Mutational analysis of a minibinder against a PH domain-containing protein

The target is a PH domain-containing protein from Eubacteriales.

Target sequence: MSDLDETIRVNNQRIIEEWIAALHSLISQVKQWVSSYPQKDSFSAVDLMVNKSEEPVGEYQAPMLILTTDQTPIEIIPVGRFAIGSIGRVDITNHKRSFTLLYSRSKGWLFFDQRKPLTEELFKQMLDALYVTGDPMPKLH

Starting binder sequence: EILSFTYGDATITKDKDNILTITFKDKEYKKKLTFDKNGELVKSEALNLMTEKELEELAKELKGAKDFGIFMWNNHYYLEFEFDGYYYDLLVR

The two are predicted to dock like this:
């Protein structure tokens, strides 16, 4: 085995472990912030593991979060580890409006716009925007 | 030069014209970088590439480095690192 092959294999394992840990950390933080959101009782968190396939590392499972509400659900989607300009991209979206987060090893989770640190205040502003742009969930039967 | 750092015998610099140079074993490997208005890298163009032997020598130098990675994507090799919160992926072969 060449030094190049060994370096790539070790790097790939480290990359995926780091990425999954960053995703879990974000999801944990989001749940904590939702618990202090004024309409917290309207939200339920649903954890998922989703299959990802990214050519450099192959297939892996990544955590995802859905915030279910009386409006269109809000999804925290792991877009990919190999996104341009970051070591990980997450979208927070109701599929009508989206916000992009980028992971930085040194600075943590950043809001794509102007690379502001993700704070509780910015997160709650995102929730406000996503909640008001959602559609009321239809009442069945 | 607005970015400069060294790891072992490898030096990485970036100038004000967004030419990034990897200097390793007396050779230079250059890329032209394009950033958007938010400072995010959106394009990189390799001006020259490493040979397989040169890349294996770099990989040996970077073995065990935690701040750098080499990955393969679409039959090409990339060197990755983060500097001042910005991520770089450099086509090297």
């Amino acid at each position: 085995m060449s030094d190049l092959d060994e370096t790539i294999r070790v790097n790939n394992q480290r990359i995926i472990e780091e990425w999954i840990a960053a995703l879990h950390s974000l999801i944990s933080q989001v749940k904590q912030w939702v618990s202090s959101y004024p309409q917290k009782d309207s939200f339920s968190a649903v954890d998922l593991m989703v299959n990802k396939s990214e050519e450099p590392v192959g297939e892996y499972q990544a955590p995802m979060l859905i915030l279910t509400t009386d409006q269109t659900p809000i999804e925290i989607i792991p877009v990919g580890r190999f996104a341009i300009g970051s070591i990980g991209r997450v979208d927070i979206t109701n599929h009508k409006r989206s916000f992009t987060l980028l992971y930085s090893r040194s600075k943590g989770w950043l809001f794509f716009d102007q690379r502001k640190p993700l704070t509780e205040e910015l997160f709650k502003q995102m929730l406000d925007a996503l909640y008001v742009t959602g559609d009321p969930m239809p009442k069945l039967h | 030069e607005i970015l400069s750092f060294t790891y072992g015998d490898a030096t990485i610099t970036k100038d004000k014209d967004n030419i990034l140079t990897i200097t390793f074993k007396d050779k230079e490997y250059k890329k032209k970088l394009t950033f958007d208005k938010n400072g995010e890298l959106v394009k990189s163009e390799a001006l020259n590439l490493m040979t397989e032997k040169e890349l294996e020598e770099l990989a040996k130098e970077l073995k065990g480095a935690k701040d750098f990675g080499i990955f393969m994507w679409n039959n090409h090799y990339y060197l990755e690192f983060e500097f001042d919160g910005y991520y770089y992926d450099l086509l090297v072969r």

All structures here are predicted, and every effect on binding is a computational judgement of the modelled interface rather than a measurement.

The first mutant, E82A, is predicted to perform worse against the target than the starting design. From its strand in the binder, E82 hydrogen bonds to target S104 and S106 and to the backbone of R105 and S106, while resting against S104 and R105. A carboxylate suits such a loop, which offers both hydroxyls and backbone amides as donors. The alanine side chain can accept none of these bonds, which probably explains why the mutant cannot be placed on the target with confidence. E82 is retained.

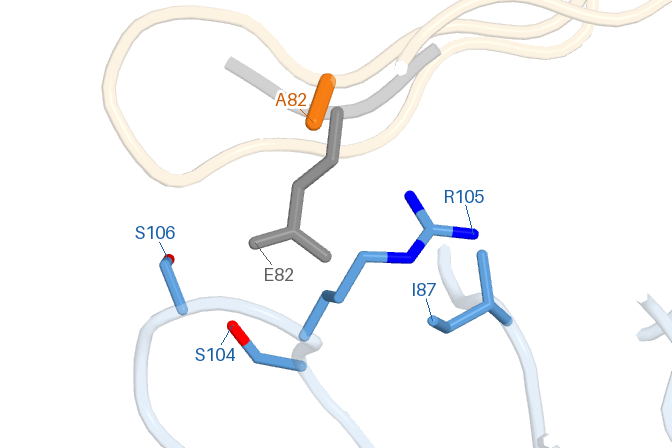
E82A is overlaid on the earlier design's pose, with the old side chain in gray, the new one in orange, and target I87, S104, R105 and S106 in blue. Only one of the repeated predictions is pictured each time, with dashes for its possible hydrogen bonds; the description keeps to bonds found in a majority of the models.

The next mutation modelled is V42I, and it appears to enhance binding. V42, on a binder strand, has no steady contact with the target, whereas isoleucine just reaches target I84. The extra carbon may start a small hydrophobic contact while preserving the β-branching that suits a strand, although so light a touch is only a partial explanation. This mutant becomes the best design so far.

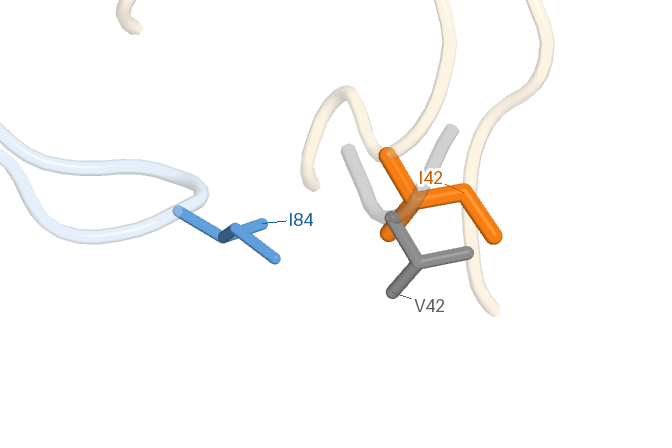
V42I is shown beside target I84.

For W73F with Y77V, the computed verdict is a large loss. Binder W73 hydrogen bonds to target E55 and lies against E55 and P56, while binder Y77 covers L4 and I8 on a target helix. Phenylalanine lacks the indole donor, and valine has much less reach than tyrosine. No reliable binding mode emerges, possibly because two patches lose coverage at once, but the effects cannot be separated. Neither mutation is kept.

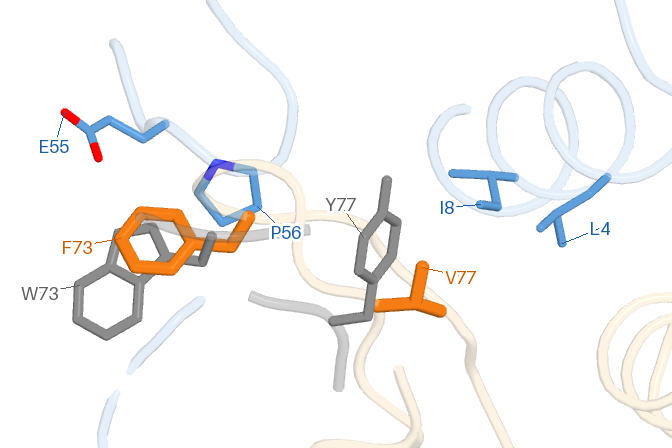
W73F and Y77V are shown with target L4, I8, E55 and P56.

In the mutant carrying A59Q and Y87K, the predicted strength of binding falls sharply. A59, in the binder's helix, sits against target L4 and forms a backbone hydrogen bond with T7. Binder Y87 lies on the target strand residues S86 and I87. Glutamine may crowd a close approach between helices, and lysine replaces a broad ring with a flexible, charged chain. Either could account for the mutant's uncertain placement, and both are discarded.

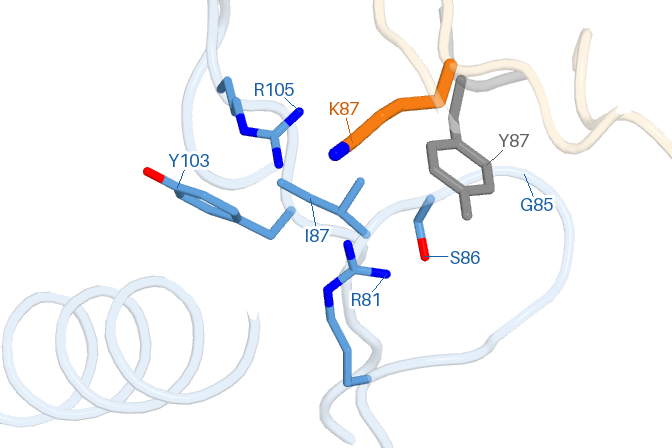
Y87K is overlaid on the earlier design's pose, near target R81, S86, I87 and R105.

Within the binder, E80V greatly decreases the expected affinity for the target. E80 projects from a strand to form a salt bridge with target R81. Valine is usually comfortable in a strand, but it is short and uncharged, and the mutant has no well-defined position on the target. The likely cause is that R81 loses its acidic partner, and the design keeps E80.

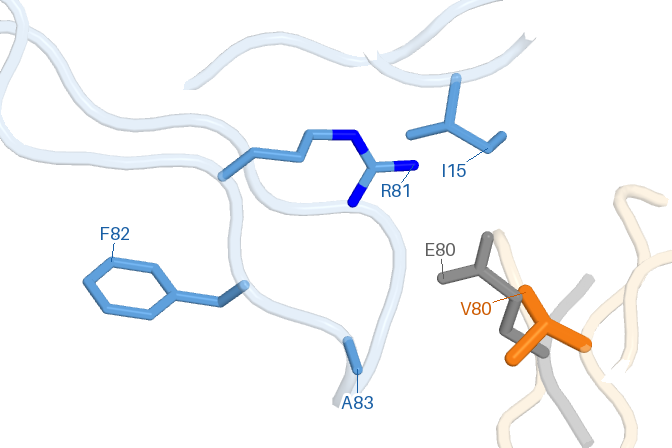
E80V is shown with target I15, R81, F82 and A83.

Against the target, the E82L mutant is predicted to perform far worse than the best design so far. Leucine is close to glutamate in bulk, but its side chain cannot reproduce the hydrogen bonds to the target loop from S104 to S106, and the complex becomes uncertain. Together with E82A, this suggests that the loop needs a hydrogen bond acceptor and that filling the space is insufficient. Glutamate again stays.

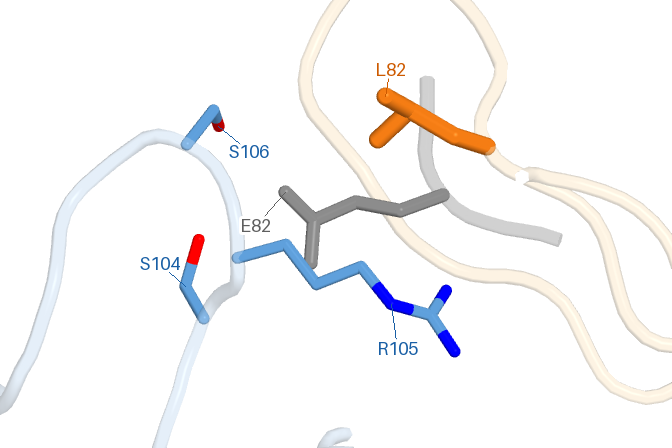
E82L is overlaid on the earlier design's pose, beside target S104, R105 and S106.

Modelled together, E40N and F71Y appear to enhance binding. In a binder loop, the salt bridge from E40 to target R115 gives way to a hydrogen bond from N40, so the arginine keeps a polar partner. On a binder strand, Y71 rests against target P56 and F82 as phenylalanine did, in keeping with the tendency of aromatic rings to stack on proline and on each other. Binder G85 also gains a backbone hydrogen bond to target S106. This comparison cannot divide the credit, and both mutations are carried forward.

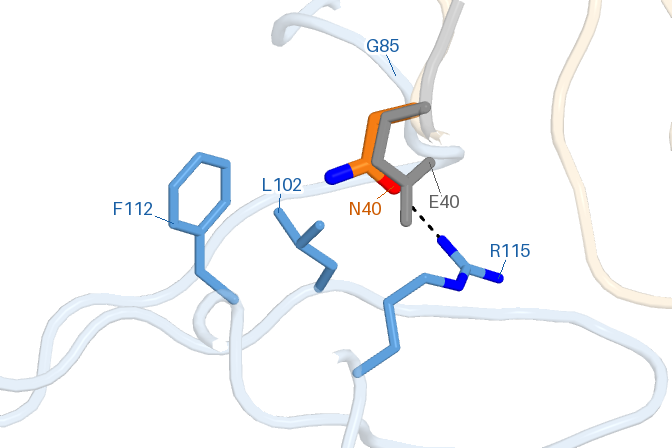
E40N is shown with target G85, L102, F112 and R115.

For Y87N, the computed verdict is a loss. Binder Y87 spans target G85, S86 and I87, whereas asparagine touches S86 and I87 and hydrogen bonds to R105. Elsewhere, binder N38 gains a hydrogen bond to target Q114, and binder N40 meets target F112 and bonds to its backbone, but the bond from binder A59 to target T7 disappears. The added polar contacts apparently do not repay the loss of that bond and of the ring's flat surface, so Y87 remains.

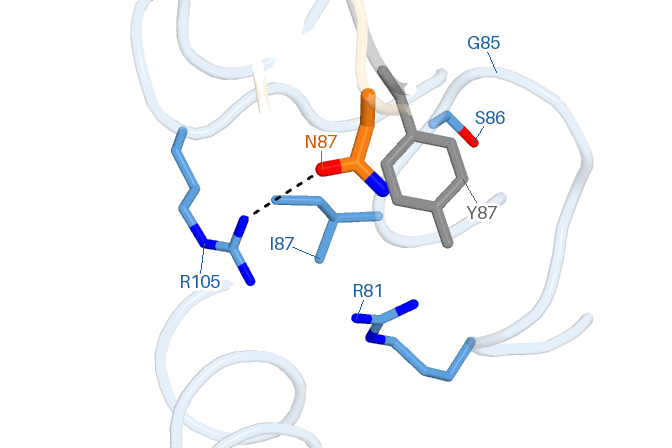
Y87N is shown with target R81, G85, S86, I87 and R105.

With K60R and W73M, the predicted strength of binding grows. K60, in the binder's helix, merely lies against target D3, and arginine adds a salt bridge to that contact. Binder M73 gives up the hydrogen bond from tryptophan to target E55 but still fits against E55, P56 and F82, suggesting that the bond is dispensable here. Binder E56 also gains hydrogen bonds to target S2 and the backbone of L4. The benefit may come from a firmer hold on the start of the target helix, from methionine's flexibility, or from both. The pair joins the best design so far.

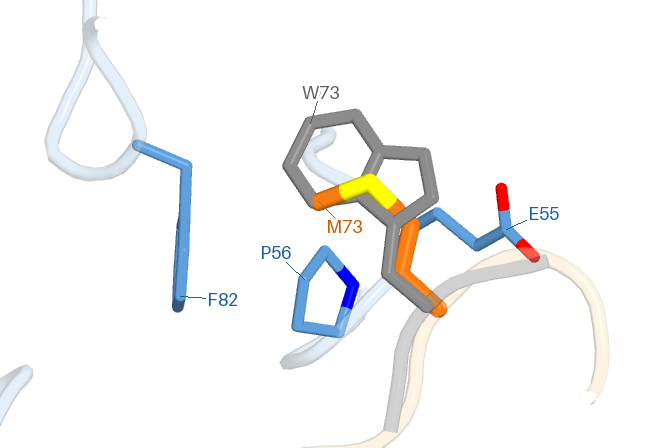
W73M is shown with target E55, P56 and F82.

Introducing I70E and E82S greatly decreases the binder's expected affinity. Binder I70 reaches from a strand to L4, T7 and I8 on the target helix, a largely nonpolar face where burying a carboxylate should be costly. Serine at binder position 82 can form hydrogen bonds, but it is uncharged and probably too short to span the target loop as glutamate does. The mutant finds no dependable orientation, for which either change could be responsible, and both are dropped.

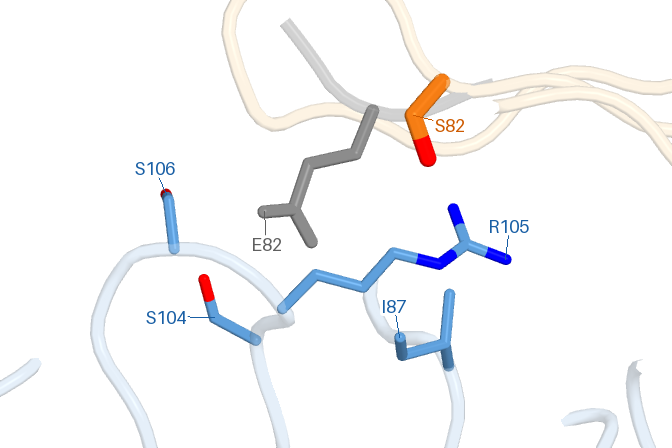
E82S is overlaid on the earlier design's pose, beside target I87, S104, R105 and S106.

The mutant combining L55Q and E56M is predicted to perform far worse than the best design so far. Both original residues lie in the binder's helix and touch target L4, and E56 also hydrogen bonds to target S2 and the L4 backbone. The mutations make a hydrophobic contact polar and remove a carboxylate well suited to the exposed amides at the start of a helix. Either mismatch might explain why the binding mode is unresolved, and neither mutation is adopted.

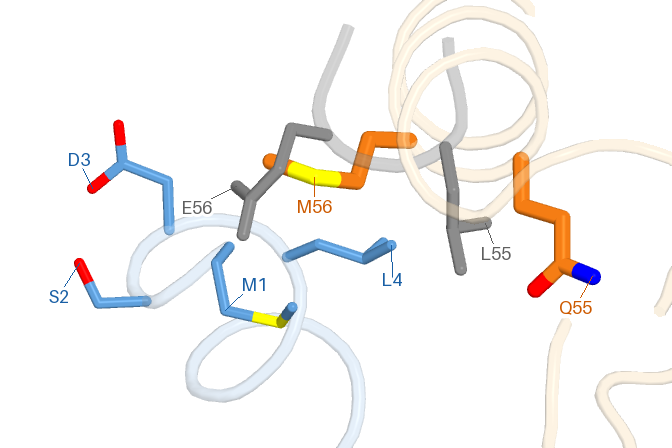
L55Q and E56M are shown with target M1, S2, D3 and L4.

The reversion Y71F is modelled next, and it appears to impair binding severely. The binder's ring contacts target P56 and F82 with or without its hydroxyl, so the local contacts do not explain the result. The losses lie elsewhere: the backbone hydrogen bond between binder L41 and target G85, the contact of binder I42 with target I84, and the bond from binder E56 to target S2. The hydroxyl may therefore influence how the whole binder is seated. This single mutation shows that Y71 matters in the present background, and it is kept.

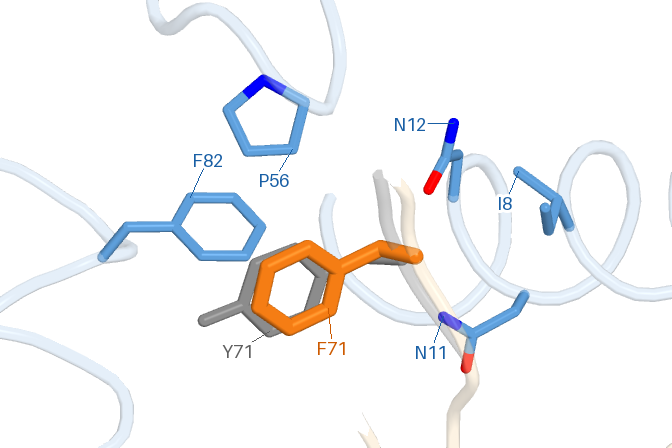
Y71F is shown with target I8, N11, N12, P56 and F82.

For L55Y with A59N, the computed verdict is a large loss. L55 and A59 lie one turn apart on the binder's helix and both meet target L4, with A59 also making a backbone hydrogen bond to T7. Each replacement is larger and more polar than the original, and asparagine is less favorable in a helix than alanine. Crowding around L4 is a plausible reason that no convincing complex forms. The pair is set aside.

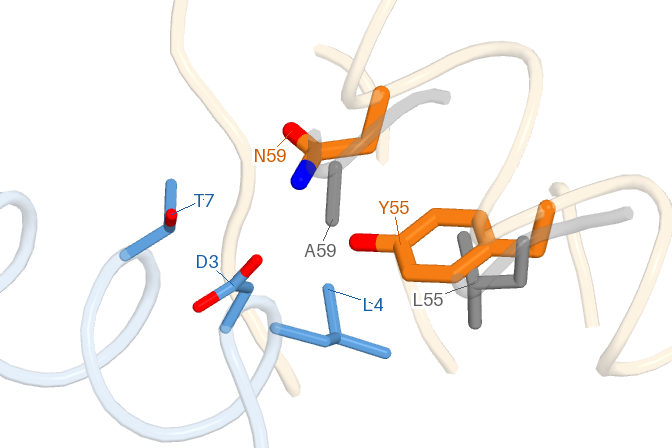
L55Y and A59N are shown with target D3, L4 and T7.

In the mutant carrying L55V and Y86D, the predicted strength of binding shrinks greatly. Valine still touches target L4, but aspartate loses the contact that binder Y86 makes with target R115, despite its complementary charge. As in Y71F, the binder's links from L41, I42 and E56 to target G85, I84 and S2, respectively, disappear. Binder E56 also comes close to the like charge of target D3, while binder F68 gains a backbone hydrogen bond to target R14. These scattered changes suggest a shifted interface that cannot be assigned to one mutation, and neither is retained.

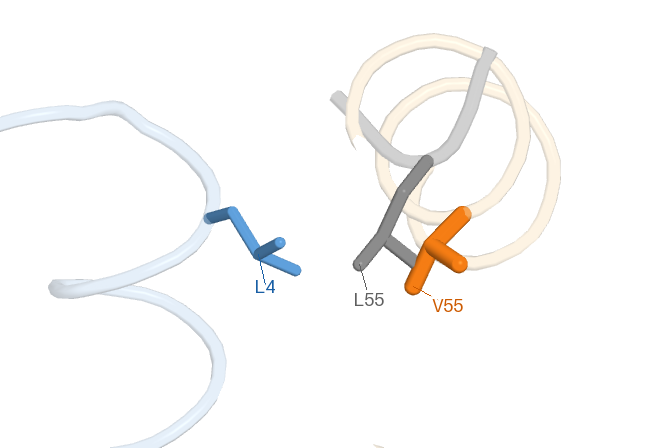
L55V is shown beside target L4.

Within the binder, F81Y greatly decreases the expected affinity for the target. F81 makes no steady target contact, and the mutant cannot be positioned reliably, so contacts offer no explanation. Because side chains alternate along a strand, F81 probably faces away from its neighbors E80 and E82, and an added hydroxyl might disturb the binder's own packing. Phenylalanine stays.

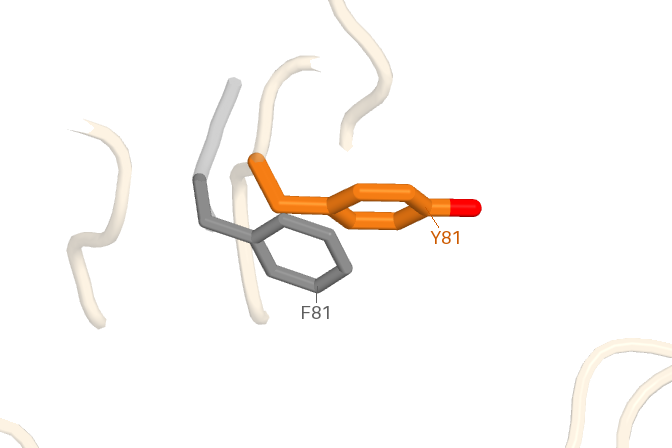
F81Y is shown with no target residue close enough to be drawn.

Against the target, the mutant with L55A and D84Y is predicted to perform far worse than the best design so far. Alanine removes most of the side chain with which binder L55 meets target L4. D84, in a binder loop, only grazes target S106 and K107, and tyrosine adds bulk there while removing a negative charge near the lysine. The placement of this mutant is too uncertain to show which change matters more, and both are rejected.

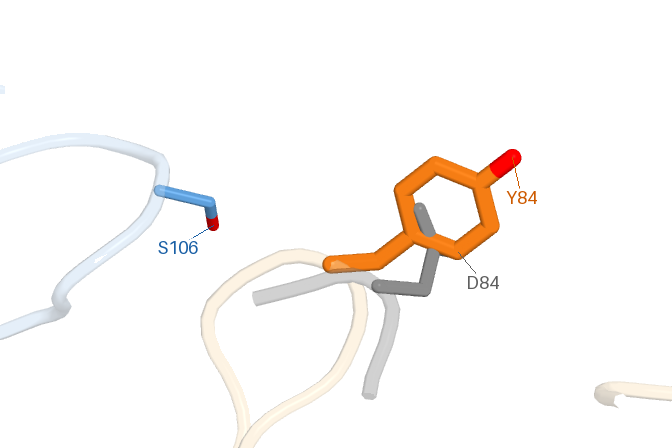
D84Y is shown beside target S106.

The best design overall carries E40N, V42I, K60R, F71Y and W73M. It is predicted to bind far better than the starting design, and its interface is modelled with confidence.

Final binder sequence: EILSFTYGDATITKDKDNILTITFKDKEYKKKLTFDKNGNLIKSEALNLMTEKELEELARELKGAKDFGIYMMNNHYYLEFEFDGYYYDLLVR

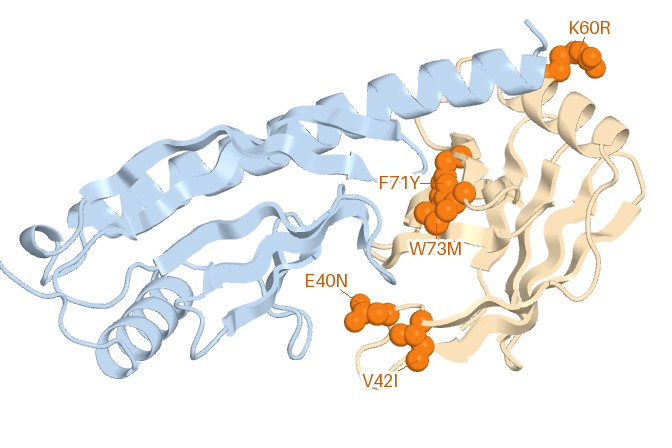
The final complex is shown with the target in pale blue, the binder in pale orange, and the side chains that differ from the start as orange spheres.

The predictions favor a binder that covers L4 and I8 of the target helix with nonpolar surface, supplied by L55, a small A59, I70 and Y77. Around this patch, binder E56 hydrogen bonds to the start of the target helix, while R60 and K63 pair with target D3. Every mutant that alters the nonpolar group fares far worse, although each carries two mutations, so the individual requirements remain inferences. At target P56 and F82, tyrosine is preferred to phenylalanine at binder position 71, and methionine is accommodated at position 73.

The clearest polar preferences are for glutamate at binder position 80, facing target R81, and at position 82, facing the target loop from S104 to S106. Target residues I84 to I87 are best matched by isoleucine at binder position 42 and tyrosine at 87, while target R115 is met by binder N40 and Y86. The predictions argue against replacing either glutamate with a nonpolar residue, trading the ring of Y87 for a small polar side chain, or adding a hydroxyl to binder F81, even though that residue has no steady contact with the target.